Q: A tryptophan, with its broad aromatic ring, sits among the helices of this target, a TPM domain-containing protein from Streptomyces. The binder is a 74-residue minibinder.

Target sequence: MIAAGSAVAGSIVTGWFTRSAGQRQAAAARHAGDRQADALLATVQATLDDQRRARAIDRRRQVYLEFTEAAHQVFVQGRTTPEHVARLTHMSWAVGLVGPRSVDDAADALCQEVSSLTGESLSFDEDRVASLYFAFQESARRALDENIP

Starting binder: MSEEEIYEKYIEAFKEFRRLAKKYIEENGLSGDSEEIEDLLEFLEAMYEEAEEIVEDPSEESLEKYMEMVKELE

Folding the sequences together gives this model.
């Protein structure tokens, strides 16, 4: 009976340690799962933020390209027409919507110069218009190299 | 109404639209990544399509359509 009593006590102690280890492992697994869930949520949020930024950059790039094309048509024609002024003016406004202000200011300056020459066939100051065009292109290039504000 | 008067009124309406849109952006603190900017860009494209009609065939009807679009921004 003495040997049987010691075996039972040993089994109880061993069983308690085994259950305690399992409980600690389960708790550690739950904490790891919580940390994985938190990390996943942070990654999803960062990914959604990056996608929003990429779409805004693509939108900005497209608007700048359309304004550049409209301005280029003025150079190709060597004069202004109501159609050229209308297109450039609307595109200058689209530039203002996507920003930033430095690019909006450059687009406005070019648009104002071209619009001041509105009429049938007007000669315009090619050097001044070209200078404003390149100022816009430089401002646009810098803005596309930076994050959207 | 003469074609010249139609062009003058179109230019005045466009300037008013530009002013209202810039004011709207400032008052609402819109940024380049907001959905409202995308909606304004789509509205601007529609405005341009109507402006093309005025430029190609100036008429009181086409001008009136354009002016109604400007008032929608108010």
């Amino acid at each position: 009976m003495i040997a049987a009593g010691s075996a039972v006590a040993g089994s109880i102690v061993t069983g308690w340690f085994t259950r305690s280890a399992g409980q600690r492992q389960a708790a550690a697994a739950r904490h790891a799962g919580d940390r994985q869930a938190d990390a996943l949520l942070a990654t999803v949020q960062a990914t959604l933020d990056d996608q929003r930024r990429a779409r805004a950059i693509d939108r900005r790039r497209q608007v700048y390209l359309e304004f550049t094309e409209a301005a280029h048509q003025v150079f190709v024609q060597g004069r202004t027409t109501p159609e050229h002024v209308a297109r450039l003016t609307h595109m200058s406004w689209a530039v203002g919507l996507v920003g930033p202000r430095s690019v909006d200011d450059a687009a406005d300056a070019l648009c104002q110069e071209v619009s001041s020459l509105t009429g049938e066939s007007l000669s315009f100051d090619e050097d001044r218009v070209a200078s404003l065009y390149f100022a816009f292109q430089e401002s646009a290039r810098r803005a596309l190299d930076e994050n959207i504000p | 109404m003469s074609e010249e008067e139609i062009y003058e009124k179109y230019i005045e309406a466009f300037k008013e639209f530009r002013r209202l849109a810039k004011k709207y952006i400032e008052e609402n603190g819109l940024s380049g990544d907001s959905e409202e900017i995308e909606d304004l860009l789509e509205f601007l494209e529609a405005m341009y399509e109507e402006a093309e009609e005025i430029v190609e065939d100036p008429s009181e009807e086409s001008l009136e359509k354009y002016m109604e679009m400007v008032k929608e921004l108010e």

What kind of evidence is there?

A: All structures and binding outcomes here are computational estimates, and none has been measured. Each candidate is compared with the template, the best design so far. The starting binder has no reliable modelled pose.

Q: The first candidate has tyrosine in place of Phe14 and leucine in place of Ala21 in helix 1, plus arginine in place of Leu44 in helix 2. My colleague expects weaker binding. Is that so?

A: No, predicted binding is comparable. The binder still finds no convincing position, so the template stays.

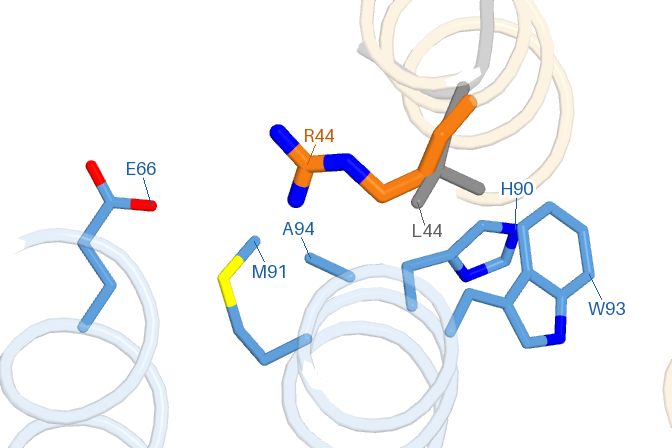
Arginine in place of Leu44 near the target's His90 and Trp93, with old side chains gray, new ones orange and target residues blue. These views use one predicted model apiece and draw its polar contacts as dashes; some don't hold up in repeat predictions, and the text doesn't count them.

Q: How would you tag alanine in place of Ser31, in a loop: better, worse or tie?

A: A predicted tie. Removing the hydroxyl leaves the pose just as uncertain, and the edit is set aside.

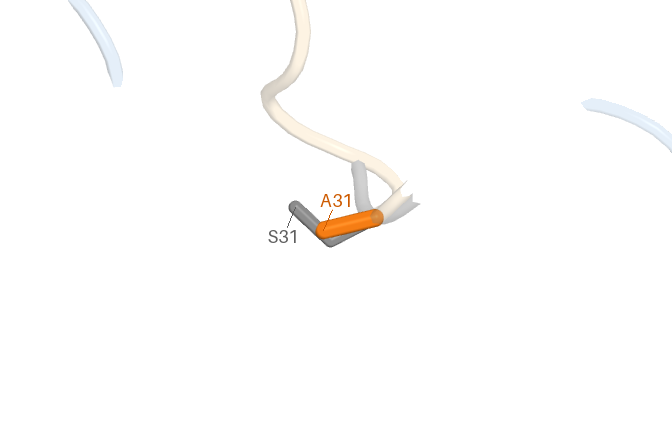
Alanine in place of Ser31, with no target residue near enough to show.

Q: Would you keep or drop lysine in place of Arg18 in helix 1, with glycine in place of Leu44 and isoleucine in place of Val55 in helix 2?

A: Keep them; predicted binding improves greatly, and a definite pose appears. Lys18 lies against the target's Trp93 and forms a salt bridge with its Asp108. Gly44 hydrogen-bonds through its backbone to the target's His90, perhaps because losing the side chain allows a close approach. Ile55 rests on the target's Pro82 and Glu83. No single edit can take the credit, and all three enter the template.

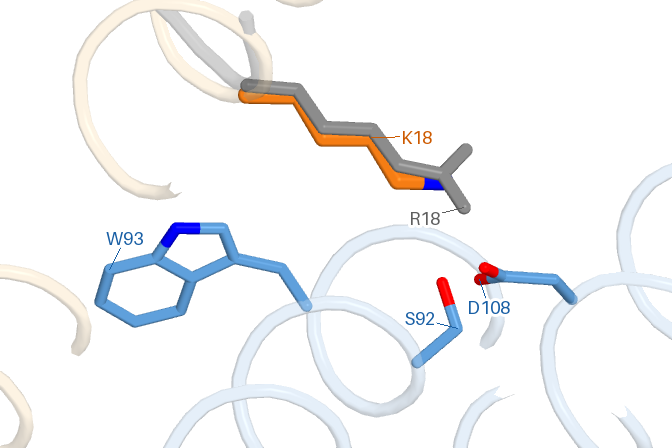
Lysine in place of Arg18, beside the target's Ser92, Trp93 and Asp108.

Q: Does phenylalanine in place of Leu40, in helix 2, improve, impair or maintain binding?

A: It likely impairs it. Leucine touches the target's Leu97, and phenylalanine reaches Trp93 as well. The added contact doesn't explain the loss, and Leu40 stays.

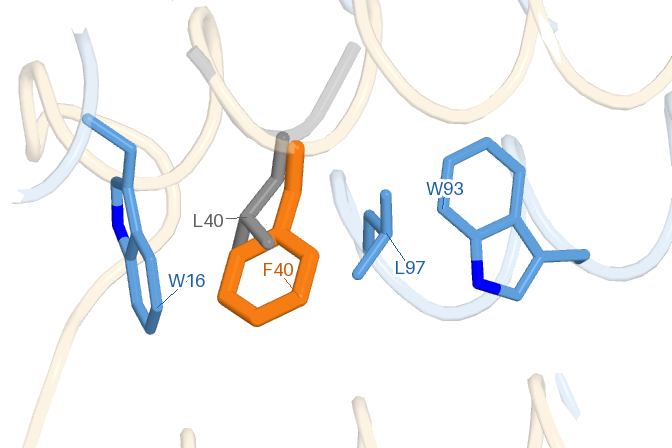
Phenylalanine in place of Leu40, with the target's Trp16, Trp93 and Leu97.

Q: Does methionine in place of Lys18 give tighter binding than the template?

A: No; predicted binding is far weaker, and the pose becomes unreliable. Methionine could cover the target's Trp93 but cannot pair with Asp108, which suggests that lysine's charge matters.

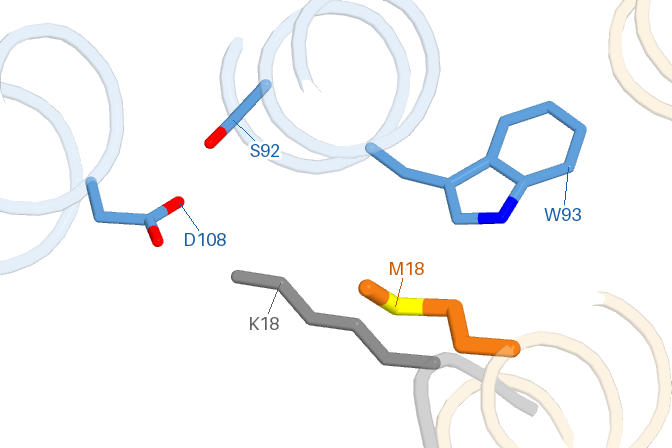
Methionine in place of Lys18, near the target's Ser92, Trp93 and Asp108.

Q: My colleague thinks proline in place of Gly32, in the loop, weakens binding. Does it?

A: No, it is predicted to bind more strongly. Proline retains the backbone hydrogen bond to the target's Arg59 and adds a nonpolar contact with Val98, while the binder's Glu38 settles against Arg59. The ring may also stiffen the loop. Pro32 joins the template.

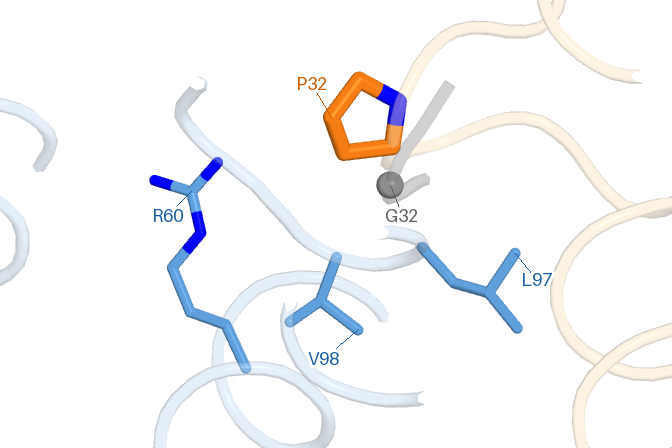
Proline in place of Gly32, with the target's Arg60, Leu97 and Val98.

Q: Better, worse or tie for isoleucine in place of Glu45, in helix 2?

A: Much worse, by prediction. Glutamate hydrogen-bonds to the target's His90, whereas isoleucine makes no lasting contact and the binder shifts. That bond apparently outweighs any repulsion from the target's nearby Glu66, so Glu45 stays.

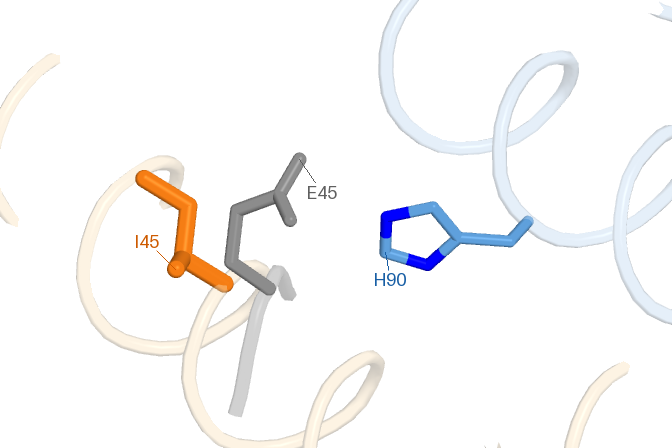
Isoleucine in place of Glu45, beside the target's His90.

Q: Keep or drop aspartate in place of Glu38 and glutamate in place of Asp39 in helix 2, with glycine in place of Glu72 in helix 3?

A: Drop them; computed binding suffers. The shorter Asp38 holds the salt bridge to the target's Arg59 but loses the packing against it. Glu39 newly touches the target's Trp16, position 72 stays off the interface, and the pose moves. The blame can't be assigned to one edit.

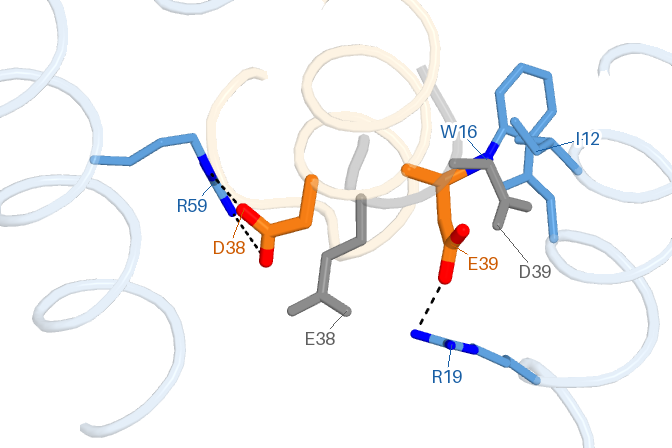
Aspartate in place of Glu38 and glutamate in place of Asp39, with the target's Trp16, Arg19 and Arg59.

Q: What is your estimate for methionine in place of Phe14?

A: It likely impairs binding. Phenylalanine rests on the target's Thr89; methionine touches His90 too, and the binder repositions. These contacts offer no clear reason for the decline, and the template stands.

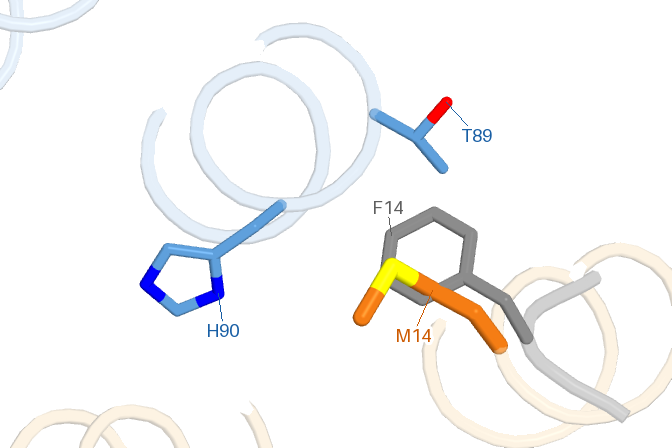
Methionine in place of Phe14, near the target's Thr89 and His90.

Q: Is binding tighter with isoleucine in place of Tyr48, in helix 2?

A: No; it is predicted to be far weaker, with no dependable pose. Tyrosine spans the target's Ala86, Arg87 and His90, a surface that a short, branched side chain probably cannot cover.

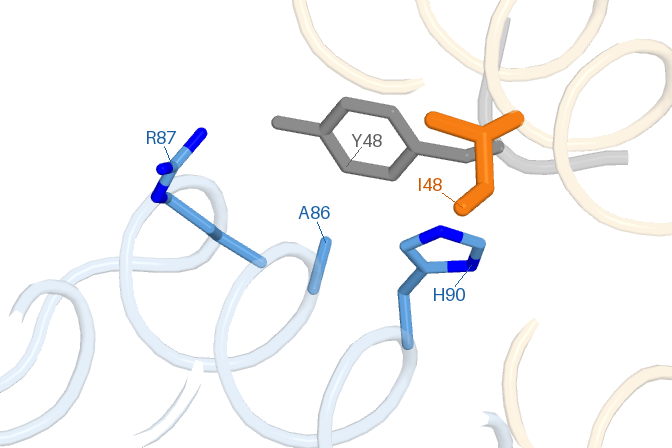
Isoleucine in place of Tyr48, with the target's Ala86, Arg87 and His90.

Q: Is my colleague right that tyrosine in place of Lys18 binds more poorly?

A: Yes, according to the prediction. Tyrosine hydrogen-bonds to the target's His90 and touches Trp93, Ala94 and Leu97, but the salt bridge goes. The binder shifts, and its Phe17 and Ala21 leave Trp93. As with methionine, a neutral side chain seems a poor substitute, so Lys18 stays.

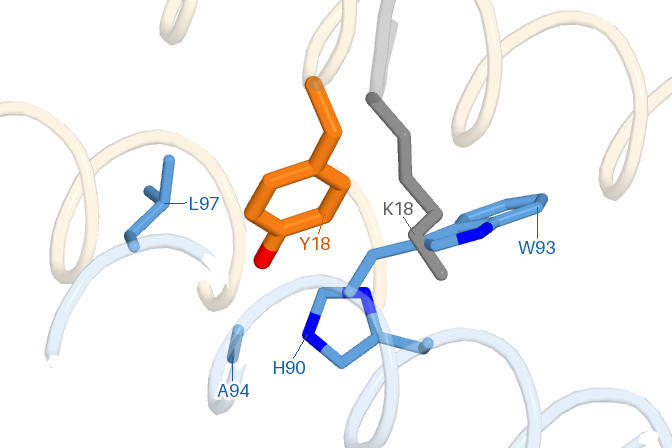
Tyrosine in place of Lys18, among the target's His90, Trp93, Ala94 and Leu97.

Q: How would you tag phenylalanine in place of Glu35, lysine in place of Leu41 and arginine in place of Tyr48, all in helix 2?

A: Far worse in the model, with no trustworthy pose. In the template, Glu35 touches the target's Arg52, Leu41 nestles among Arg59, Ala94 and Leu97, and Tyr48 covers its helical patch. New positive charges near the target's arginines may be unwelcome, though the three effects can't be separated.

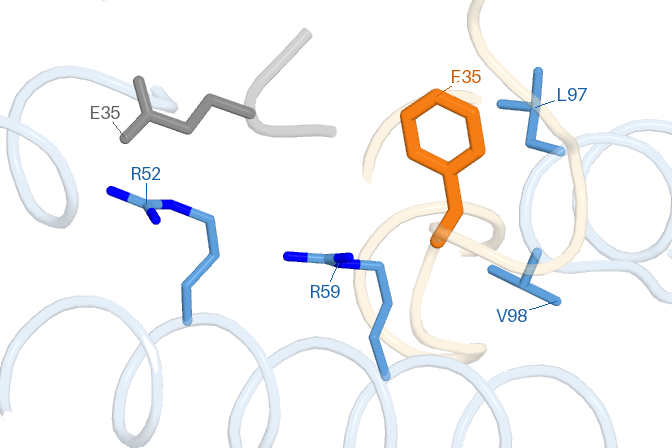
Phenylalanine in place of Glu35, with the target's Arg52, Arg59, Leu97 and Val98.

Q: Would you keep glutamine in place of Ala21?

A: Keep it; predicted binding improves. Alanine sits against the target's Trp93, while glutamine only grazes Trp93 and Leu97. The pose adjusts and brings the binder's Ile37 onto the target's Arg59, so the gain may be indirect. Gln21 enters the template.

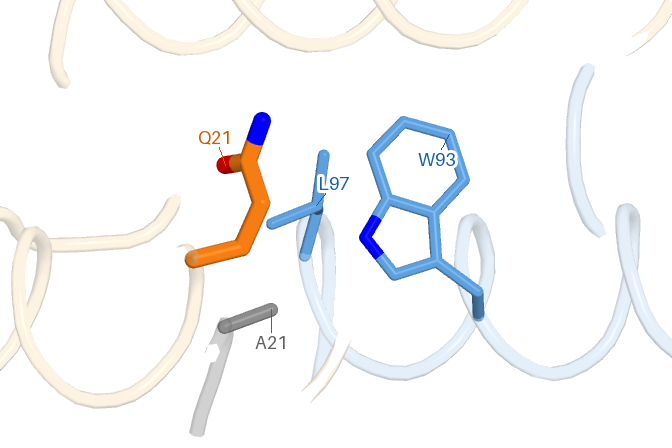
Glutamine in place of Ala21, near the target's Trp93 and Leu97.

Q: Does alanine in place of Leu40 improve, impair or maintain binding?

A: It likely impairs it. Alanine still touches the target's Leu97, but presumably covers less of it. Elsewhere some contacts form, while the binder's Glu35 loses a salt bridge to the target's Arg55 and its Leu41 leaves Val63. Leu40 stays.

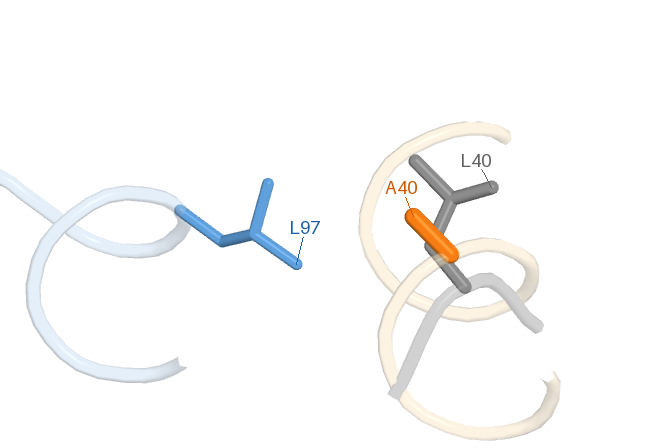
Alanine in place of Leu40, beside the target's Leu97.

Q: Does alanine in place of Phe14 bind more tightly?

A: Yes, it is predicted to. Alanine merely brushes the target's Thr89 and Trp93, but its neighbours gain. Lys18 bonds to the backbone of the target's Ser92 and pairs with Asp104, and Gln21 bonds to the backbone of Trp93. Removing bulk, which methionine largely preserves, may let helix 1 settle closer. Although the contacts with the target's Arg55 and Val63 go, Ala14 joins the template.

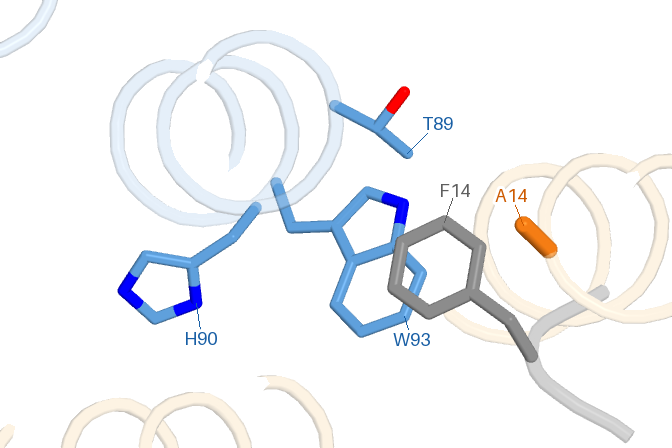
Alanine in place of Phe14, with the target's Thr89, His90 and Trp93.

Q: My colleague expects histidine in place of Tyr7, in helix 1, to weaken binding. Do you agree?

A: No, computed binding is comparable. Both rings lie against the target's Pro82 and Thr118, so either seems adequate. The template keeps tyrosine.

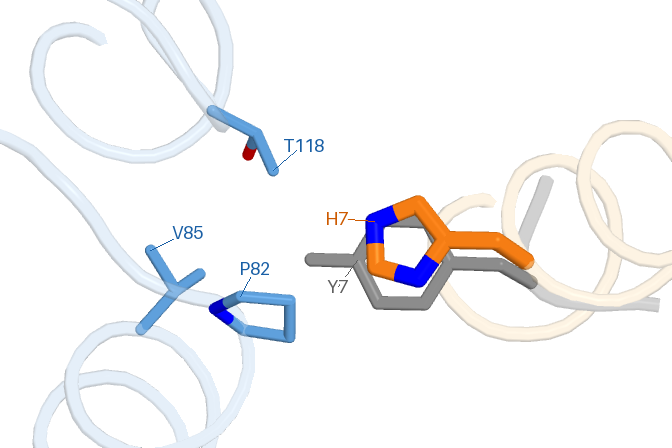
Histidine in place of Tyr7, with the target's Pro82, Val85 and Thr118.

Q: And alanine in place of Leu40, now on the template carrying Ala14: better, worse or tie?

A: Far worse, by prediction. This time position 40 loses the target's Leu97 altogether. The binder shifts, its Gln21 and Ile25 also leave Leu97, and the bond to Trp93's backbone breaks. Leucine appears to hold this cluster together.

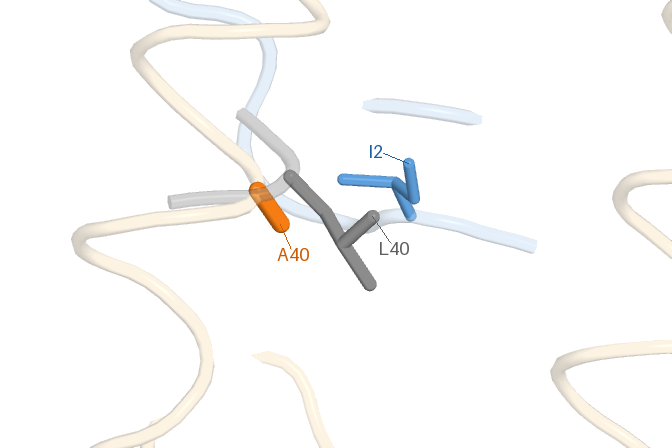
Alanine in place of Leu40, with the target's Ile2.

Q: Keep or drop asparagine in place of Lys18, histidine in place of Glu45 and, in helix 3, isoleucine in place of Tyr66?

A: Drop them; predicted binding suffers badly, and the pose moves. Asn18 still touches the target's Trp93 but loses the links to Ser92 and Asp104. His45 gives up His90, and Ile66 loses a faint contact with Trp93. This fits the earlier single edits at 18 and 45, without isolating a cause.

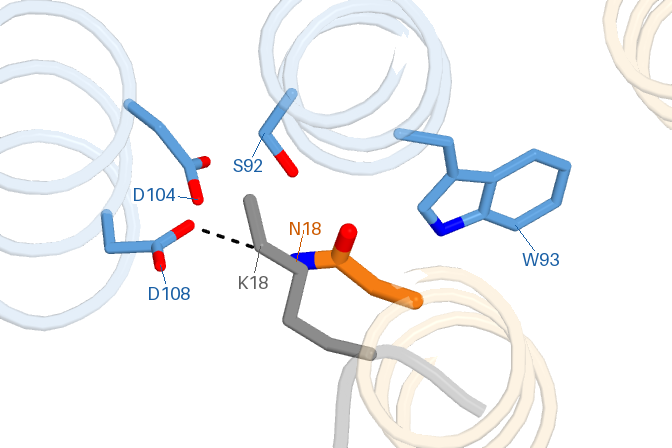
Asparagine in place of Lys18, near the target's Ser92, Trp93, Asp104 and Asp108.

Q: Which design is best overall?

A: The template carrying Ala14, Lys18, Gln21, Pro32, Gly44 and Ile55. It has a confidently modelled interface and far better predicted binding than the start.

Final binder: MSEEEIYEKYIEAAKEFKRLQKKYIEENGLSPDSEEIEDLLEFGEAMYEEAEEIIEDPSEESLEKYMEMVKELE

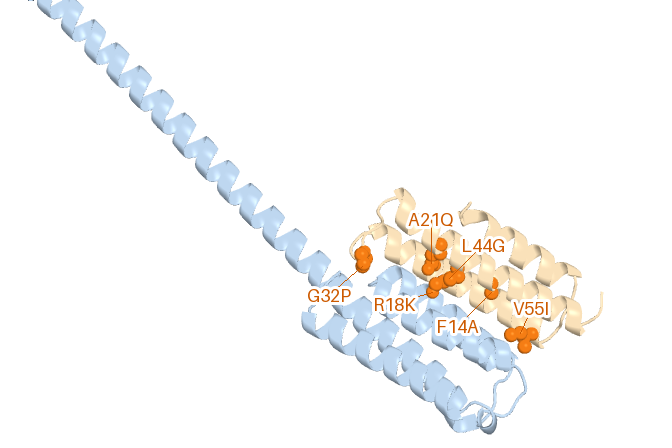
The final complex, with the target pale blue, the binder pale orange and side chains that differ from the start as orange spheres.

Q: What does this target want from a binder?

A: The predictions favor nonpolar cover for the target's Trp93 and Leu97, supplied by the binder's Phe17, Met47, Ile25, Ile37, Leu40 and Leu41. Around that core, they favor lysine at 18 to reach the target's aspartates, glutamine at 21 to bond to its backbone, and proline at 32 against Val98. The target's His90 is met by Gly44's backbone, a hydrogen-bonding glutamate at 45 and a broad ring at 48. Acidic Asp33 and Glu38 pair with the target's Arg52 and Arg59, while Ile55 and a ring at 7 cover Pro82.

They disfavor bulk at 14, a neutral residue at 18, either alanine or phenylalanine at 40, and isoleucine at 45 or 48. An edit that touches more of the target can still lower predicted binding, so watch what happens to its neighbours.